# Designing a nanobody against an HPt domain

The starting design is a nanobody set against the helices of an HPt domain-containing protein from Nereida.

Target sequence: MIDWAQVRALQSDVGDEIFDEVVKIFDIETRGLIGALEGSTTDAERSKIAHGIRGSAVNFGMSDVVEAAKQIEQQPENVAHVATLRQAYDSTIDVFLTNLGAKRLNQEFG

Starting nanobody: QVQLVESGGGLVQPGRSLRLSCAASGYLFSIFGKAWYRQAPGKQRELVASITQIGITDYADSVKGRFTISRDNGKNTVYLQMNSLKPEDTAVYYCNVGELSYWGQGTQVTVSS

Predicted structure:
Amino acid sequence: MIDWAQVRALQSDVGDEIFDEVVKIFDIETRGLIGALEGSTTDAERSKIAHGIRGSAVNFGMSDVVEAAKQIEQQPENVAHVATLRQAYDSTIDVFLTNLGAKRLNQEFG
Amino acid sequence: QVQLVESGGGLVQPGRSLRLSCAASGYLFSIFGKAWYRQAPGKQRELVASITQIGITDYADSVKGRFTISRDNGKNTVYLQMNSLKPEDTAVYYCNVGELSYWGQGTQVTVSS
Repeated sequence: MIDWAQVRALQSDVGDEIFDEVVKIFDIETRGLIGALEGSTTDAERSKIAHGIRGSAVNFGMSDVVEAAKQIEQQPENVAHVATLRQAYDSTIDVFLTNLGAKRLNQEFG
Repeated sequence: QVQLVESGGGLVQPGRSLRLSCAASGYLFSIFGKAWYRQAPGKQRELVASITQIGITDYADSVKGRFTISRDNGKNTVYLQMNSLKPEDTAVYYCNVGELSYWGQGTQVTVSS
């Protein structure tokens, strides 16, 4: 689930000129953090990384990613939650980028 | 729009300290890592210090042990504490968020006898 009102708020705040760059860098950094999360070896490390992912995902309206990151923060010992977060992000970023292109072409999102 | 406002520069003697501040837009501050860069006249802009969104820091060799990057997420502000300043530290200092291509005006630091 993507909160497109939040996405429009972010786009308005940063301006159209750099918004594409902001999205691209967010994707790169988030994939890096998920990779670090997958390589993590302690509960404290997993919780800290998941907290960072949740904070940035909120700004991009990615509620499924936010919830998956919360599960890791709540149960950092359950490493299965890391795979859940990876899957949520991969699915959500694909939908996000696809719909972002469609919204621009149509100049309309609600 | 994106806003990055650097402050805290000045003219100081070698061996003295300065603390730089950078106020950033709320959304950008919460999303990305932050960094301080500097540029001396006729030289390339160089990375001085960085802090990731999860608090991991890194420093250029030339400033290790003398400079400290820190942040206050509640104030959307990143800091550079510069101790034991040398003439070689003279430059315009810029903050940056997320390695974005947007740059503020910077703040001048001059270290002179």

Numbering is sequential along each chain, without an antibody scheme. All structures and binding effects here are computed predictions, and none comes from a laboratory measurement.

In CDR1, Tyr27 rests on target Leu10, Asp13 and Asn59, Ile31 on target Asn59 and Phe60, and Phe32 on target Val22, Ile25, Phe26 and Glu29. In CDR2, Ile54 meets target Leu33, Lys48 and Ile49. In CDR3, Leu100 lies against target Glu21, Val22 and Ile25, while Ser101 hydrogen-bonds to that glutamate.

Each step mutates the reference, meaning the best nanobody so far, which stays in place unless a variant improves on it.

## Step 1

How does predicted affinity change with p.Ile31Leu and p.Leu100Asn?

It falls, and the variant has no reliable pose. Ile31 originally touches target Asn59 and Phe60, while Leu100 covers target Val22 and Ile25. Polar asparagine is plausibly a poor cover for those hydrophobic residues, though the two mutations cannot be separated here.

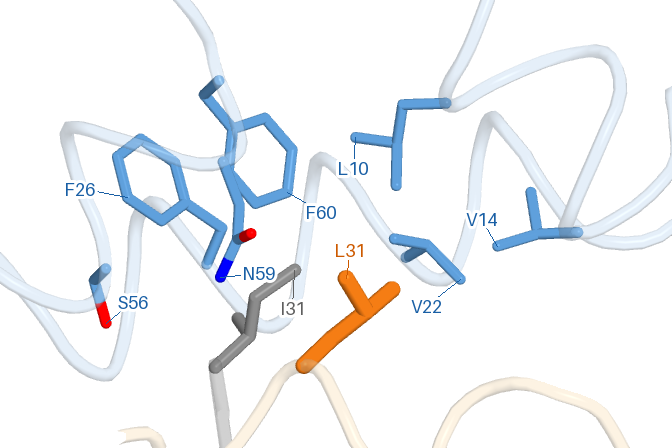
The site of p.Ile31Leu near target Asn59 and Phe60, with the old side chain gray, the new one orange and target residues blue. Only one of the repeated predictions is pictured each time, with dashes for its possible hydrogen bonds; a bond that most other predictions lack is treated as absent in the text.

## Step 2

Could p.Ile54Arg and p.Ser101Asp weaken the interaction with the target?

Yes, they likely weaken it, and the model cannot place the nanobody with confidence. Charge repulsion may contribute at either site: arginine replaces an isoleucine lying against target Lys48, and aspartate replaces a serine hydrogen-bonded to target Glu21.

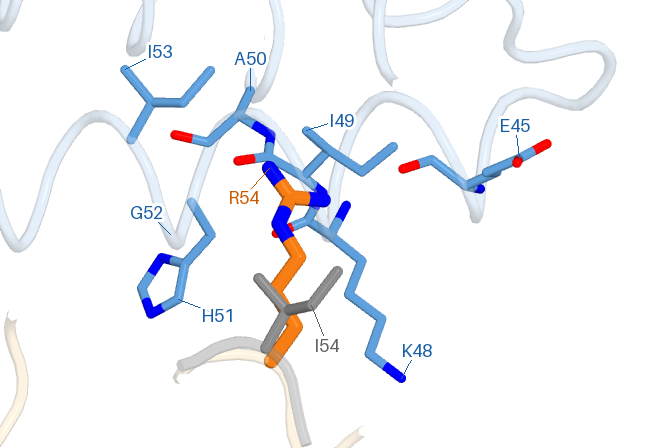
The p.Ile54Arg variant laid onto the reference pose, near target Lys48, Ile49 and Gly52.

## Step 3

Is the variant with p.Tyr27Pro and p.Leu100Asn predicted to bind more strongly than the reference?

No, more weakly, and its position is uncertain. Proline removes the ring resting on target Leu10, Asp13 and Asn59, and constrains the loop backbone. Asn100 appears in step 1 as well, so proline's own effect is unclear.

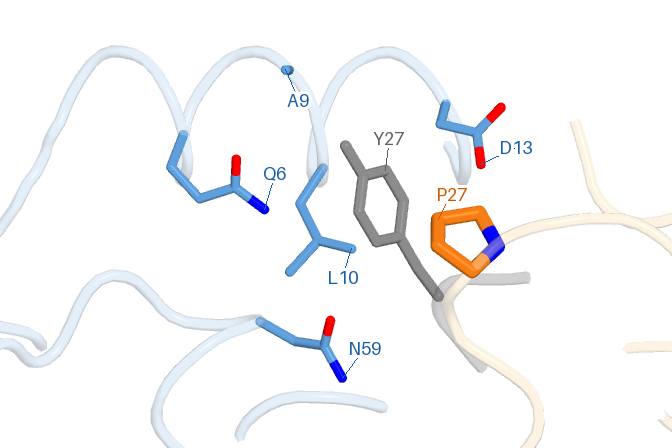
The site of p.Tyr27Pro beside target Leu10, Asp13 and Asn59.

## Step 4

What happens to predicted affinity with p.Ser30Asn and p.Ile31Leu?

It holds steady, so the reference stays. Asn30 loses serine's hydrogen bond to target Asn59. Leu31 keeps isoleucine's contacts with target Asn59 and Phe60, and adds packing and a backbone hydrogen bond to target Ser56. These changes may cancel out. Leucine seems tolerable here, which points toward Asn100 as the problem in step 1.

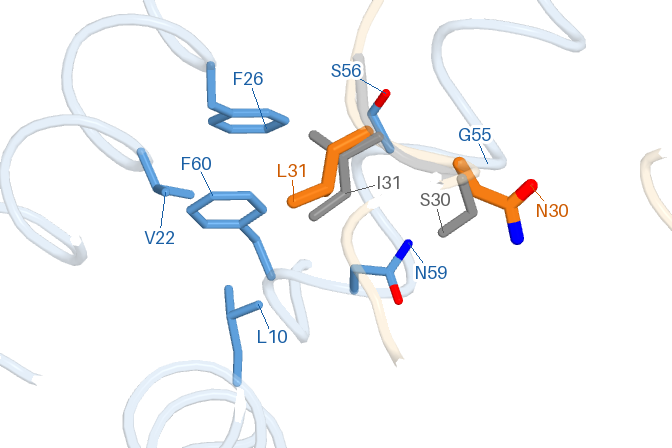
The sites of p.Ser30Asn and p.Ile31Leu near target Ser56, Asn59 and Phe60.

## Step 5

Could p.Gly33Ser and p.Gly55Asp weaken the interaction?

Unlikely; they should strengthen it, and this variant becomes the reference. Gly33 only grazes target Glu29, whereas Ser33 hydrogen-bonds to it through both side chain and backbone. Asp55 brushes target Lys48, offering an opposite charge where glycine has no stable contact. Either may help, although the binder's Gln53 loses its packing on target Leu33.

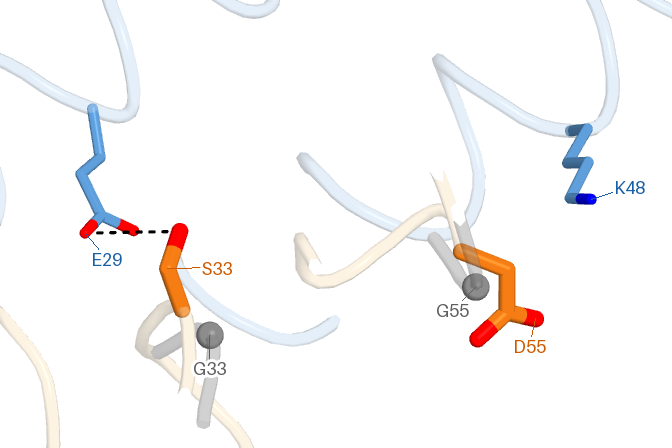
The sites of p.Gly33Ser and p.Gly55Asp with target Glu29 and Lys48.

## Step 6

Is the variant with p.Phe32Leu and p.Thr52Asn a stronger predicted binder than the reference?

Yes, stronger, and both mutations carry forward. Leu32 keeps target Ile25 and Phe26 but gives up phenylalanine's contacts with Val22 and Glu29. Neither residue at binder position 52 touches the target steadily. The binder's Gln53 regains target Leu33, while its Tyr27 loses contact with target Asp13. The smaller leucine may seat more comfortably, but the contacts offer no clear explanation.

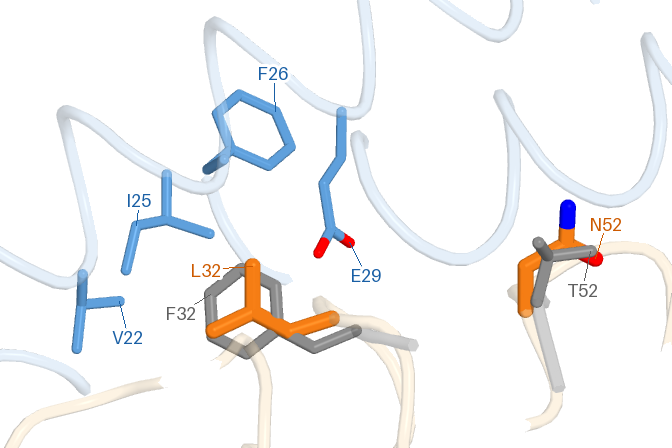
The sites of p.Phe32Leu and p.Thr52Asn with target Val22, Ile25, Phe26 and Glu29.

## Step 7

How does predicted affinity respond to p.Gly26Phe and p.Ser30Arg?

It rises, giving a new reference. Ser30 by now only skims target Gly55, Ser56 and Asn59, whereas the longer Arg30 packs against Asn59. Phe26 trades glycine's backbone hydrogen bond to target Asp13 for faint contact with Asp13 and Asn59. Arginine's reach is a plausible benefit, though it is not tested alone.

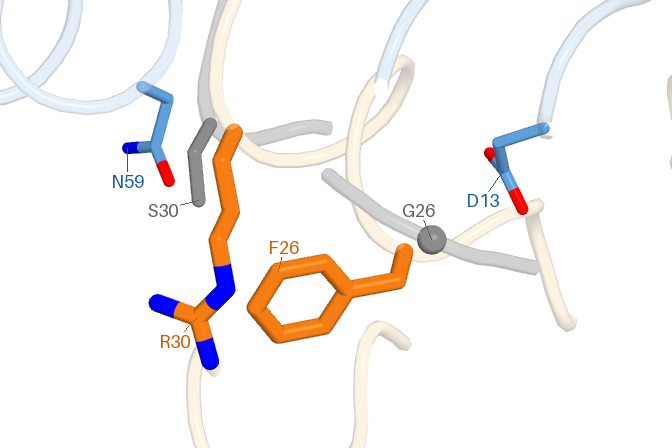
The sites of p.Gly26Phe and p.Ser30Arg with target Asp13 and Asn59.

## Step 8

Could p.Leu32Lys and p.Leu100Ala weaken the interaction?

Yes, they likely weaken it greatly, and no dependable pose emerges. Leu32 covers target Ile25 and Phe26, and Leu100 covers target Ile18, Glu21, Val22 and Ile25. Lysine brings a charge to this largely hydrophobic patch, and alanine is probably too short to cover it.

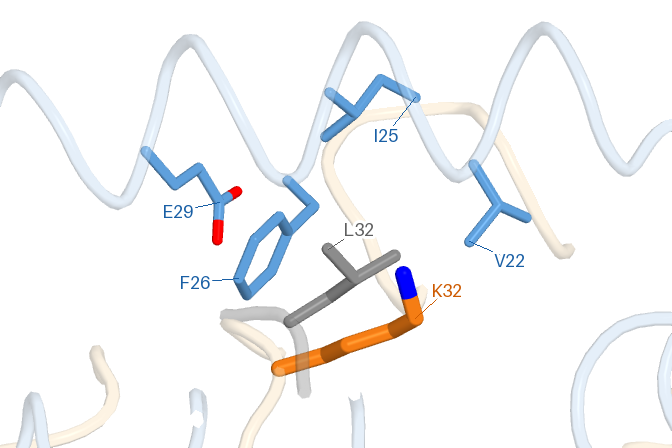
The p.Leu32Lys variant laid onto the reference pose, near target Ile25 and Phe26.

## Step 9

Is the variant with p.Ile31Met and p.Gln53Ala expected to bind more strongly than the reference?

No, more weakly. Met31 packs on target Phe26, Ser56, Asn59 and Phe60, but lacks isoleucine's contact with Leu10 and its backbone hydrogen bond to Ser56. Ala53 loses glutamine's hydrogen bond to target Glu29 and most of its contact with Leu33. The binder's Leu100 also leaves target Val22. Together these losses may outweigh a backbone hydrogen bond regained between binder Tyr27 and target Asp13.

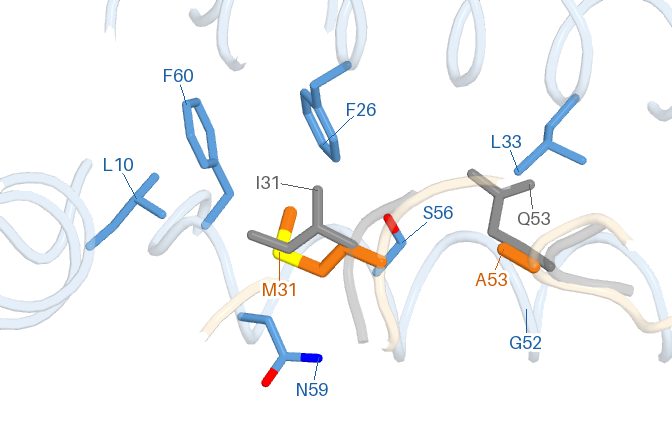
The sites of p.Ile31Met and p.Gln53Ala with target Leu10, Phe26, Leu33 and Phe60.

## Step 10

What do p.Phe26Tyr and p.Leu28Val do to predicted affinity?

They raise it, and the variant becomes the reference. Phe26 lightly touches target Asp13 and Asn59, and Tyr26 only the latter. The shorter Val28 merely grazes target Val14 and Val22, where leucine packs, and the binder's Ile31 loses its backbone hydrogen bond to target Ser56. These reduced contacts do not explain the gain.

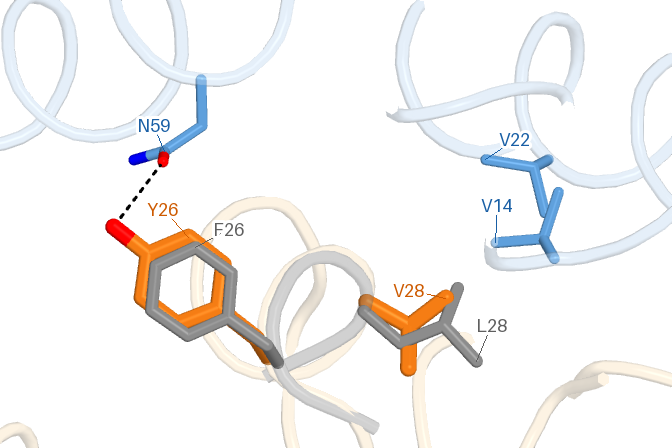
The sites of p.Phe26Tyr and p.Leu28Val with target Val14, Val22 and Asn59.

## Step 11

Could p.Lys34Leu and p.Ile54Val weaken the interaction?

Yes, they likely do. Binder position 34 has no stable target contact before or after. Val54 keeps target Leu33 and Ile49, and adds Gly52 and Lys48, with a backbone hydrogen bond to the lysine. However, binder Ile31 loses target Phe26, and binder Leu100 loses target Ile18. A local gain may thus cost hydrophobic packing elsewhere.

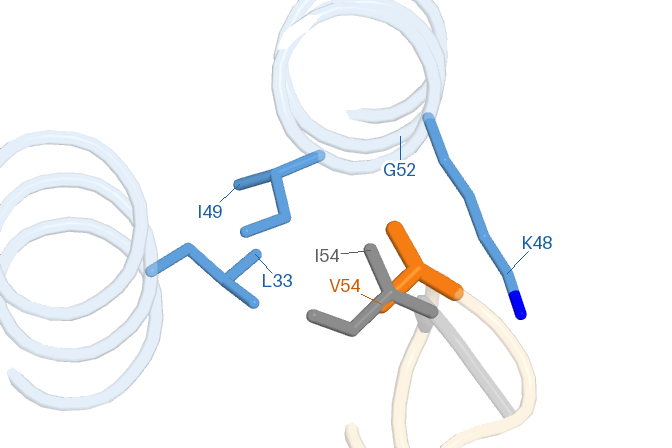
The site of p.Ile54Val among target Leu33, Lys48, Ile49 and Gly52.

## Step 12

Is the variant with p.Ile54Phe and p.Leu100Tyr a stronger predicted binder than the reference?

No, it is far weaker, with no trustworthy pose. Rings replace Ile54, on target Leu33 and Ile49, and Leu100, on the patch around target Val22 and Ile25. Either could be hard to accommodate, but every replacement of Leu100 so far accompanies an uncertain pose, which casts suspicion on that position.

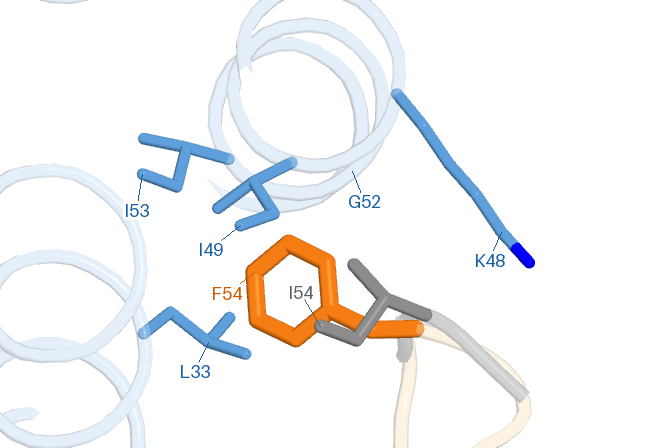
The p.Ile54Phe variant laid onto the reference pose, near target Leu33, Lys48 and Ile49.

## Step 13

How does predicted affinity change with p.Tyr27Glu and p.Asn52Val?

It falls sharply. Tyr27 spans target Ala9, Leu10, Asp13 and Asn59, while Glu27 holds none of them, perhaps because it lacks the ring and shares Asp13's charge. Val52 loses asparagine's faint touch on target Leu33. Binder Tyr26 and Val28 find new packing, but binder Gln1, Val2 and Arg30 lose contacts with target Asp13, Val14 and Asn59, respectively.

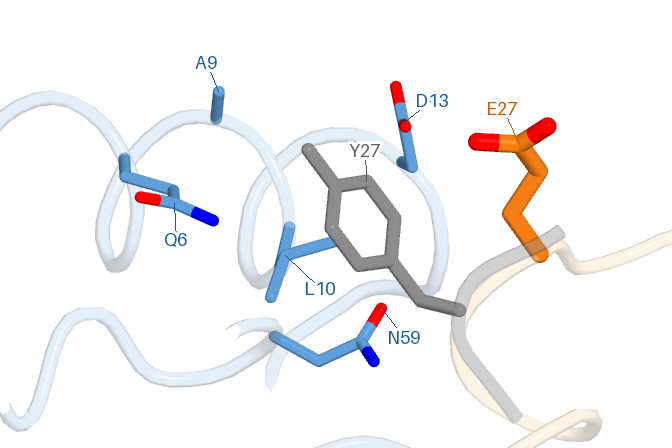
The site of p.Tyr27Glu beside target Ala9, Leu10, Asp13 and Asn59.

## Step 14

Could p.Asn52Phe and p.Ile54Tyr weaken the interaction?

Unlikely; it should stay similar, and the reference is unchanged. Phe52 lacks even asparagine's light contact with the target. Tyr54 keeps target Leu33 and Ile49 and adds Lys48, while binder Ile31 regains its backbone hydrogen bond to target Ser56. A ring can apparently fit at position 54, strengthening the case against Tyr100 in step 12.

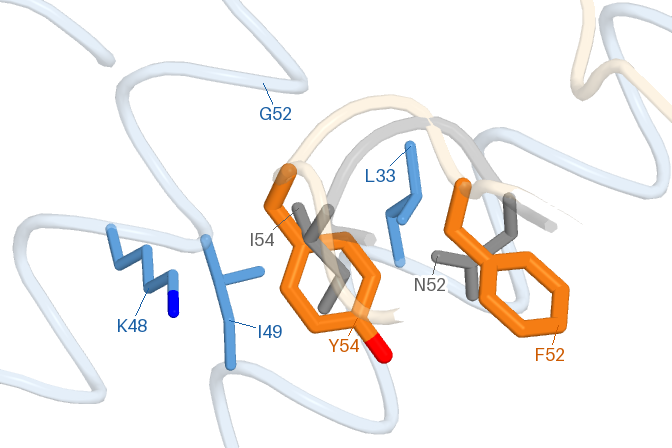
The sites of p.Asn52Phe and p.Ile54Tyr with target Leu33, Lys48 and Ile49.

## Step 15

Is the variant with p.Tyr26Phe and p.Tyr27Gly predicted to bind more strongly than the reference?

No, much more weakly. Phe26 loses its light touch on target Asn59, and Gly27 retains only a trace of contact with target Asp13. Binder Arg30 leaves target Asn59, though binder Val28 gains target Val14. Because Phe26 belongs to an earlier reference, the missing Tyr27 ring is the likelier cause.

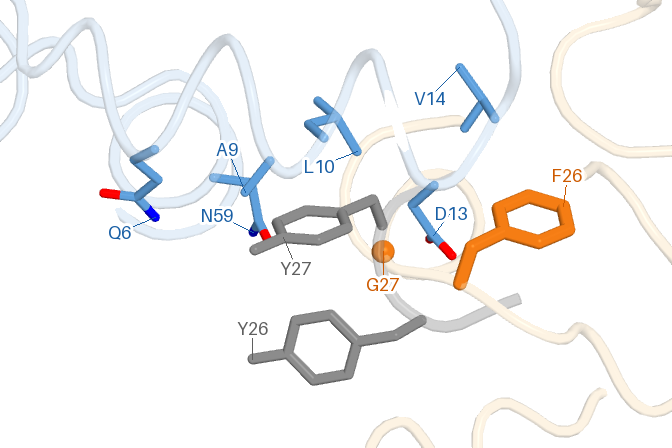
The sites of p.Tyr26Phe and p.Tyr27Gly with target Leu10, Asp13 and Asn59.

## Step 16

What happens to predicted affinity with p.Leu32Ile and p.Ile54Leu?

It drops steeply. Ile32 keeps target Ile25 but exchanges Phe26 for Glu29. Leu54 retains isoleucine's contacts and adds packing and a backbone hydrogen bond to target Lys48, and binder Gln53 gains a hydrogen bond to target Ser56. Isoleucine branches closer to the backbone than leucine and may fit position 32 poorly, although neither mutation is isolated.

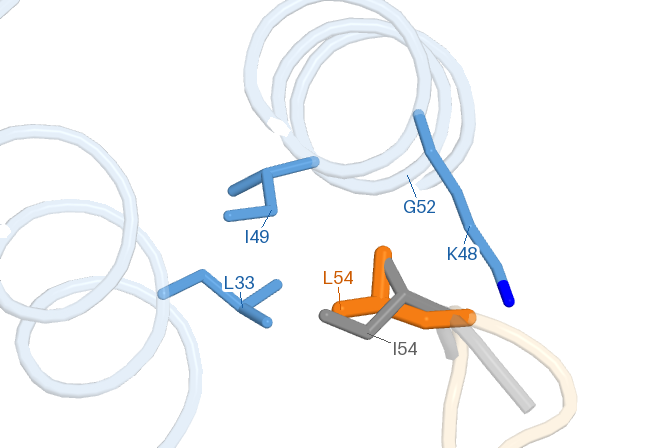
The site of p.Ile54Leu among target Leu33, Lys48, Ile49 and Gly52.

## Step 17

Could p.Tyr27Ser and p.Ser33Leu weaken the interaction?

Yes, they likely weaken it severely. Small Ser27 only brushes target Leu10 and Asn59. Leu33 keeps the backbone hydrogen bond to target Glu29 but has no hydroxyl for the second. Binder Arg30 again leaves target Asn59, and new packing by binder Tyr26 on target Asp13 and Val14 apparently cannot compensate.

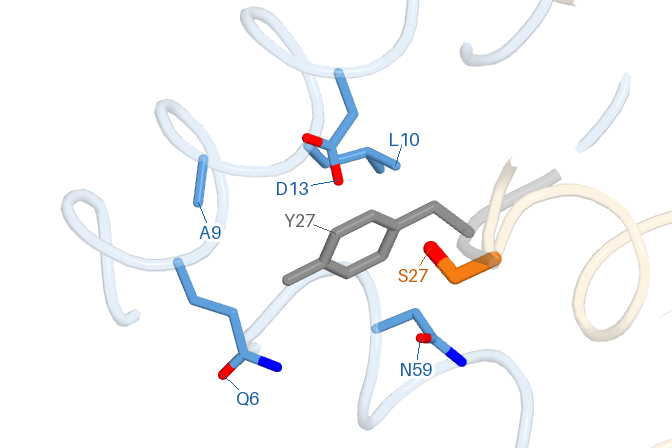
The site of p.Tyr27Ser beside target Ala9, Leu10, Asp13 and Asn59.

## The best design and what the target favors

The reference from step 10 is the best design overall, with a confidently modelled interface and far stronger predicted binding than the start. It carries p.Gly26Tyr, p.Leu28Val, p.Ser30Arg, p.Phe32Leu, p.Gly33Ser, p.Thr52Asn and p.Gly55Asp.

Final nanobody: QVQLVESGGGLVQPGRSLRLSCAASYYVFRILSKAWYRQAPGKQRELVASINQIDITDYADSVKGRFTISRDNGKNTVYLQMNSLKPEDTAVYYCNVGELSYWGQGTQVTVSS

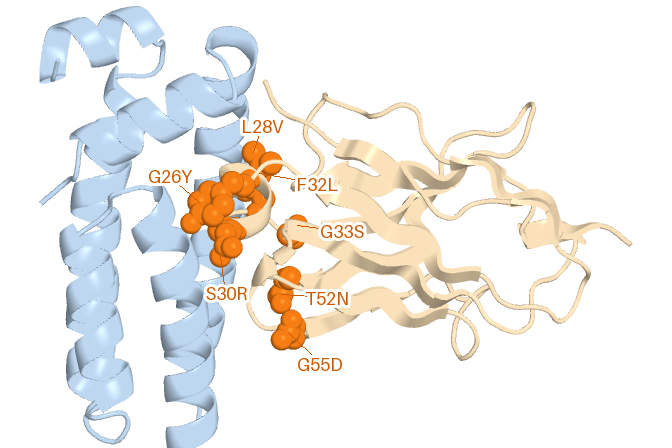
The final complex, with the target pale blue, the nanobody pale orange and side chains that differ from the start as orange spheres.

Since mutations come in pairs, single-position preferences are inferences. The predictions favor a hydrophobic center: binder Leu100 over target Ile18, Val22 and Ile25, Leu32 over target Ile25 and Phe26, and Ile31 against target Leu10, Phe26 and Phe60. Beside it, they favor the Tyr27 ring across target Ala9, Leu10, Asp13 and Asn59, with the long Arg30 also reaching Asn59.

The target's glutamates suit neutral hydrogen-bond donors: binder Ser33 and Gln53 for Glu29, and Ser101 for Glu21. Target Leu33 and Ile49 suit binder Ile54, with tyrosine tolerated in one pairing.

The predictions argue against replacing Tyr27 or Leu100, putting lysine or isoleucine at position 32, and setting like charges opposite target Asp13, Glu21 or Lys48. They also caution against extra contacts at position 54 when these come with lost packing on target Phe26.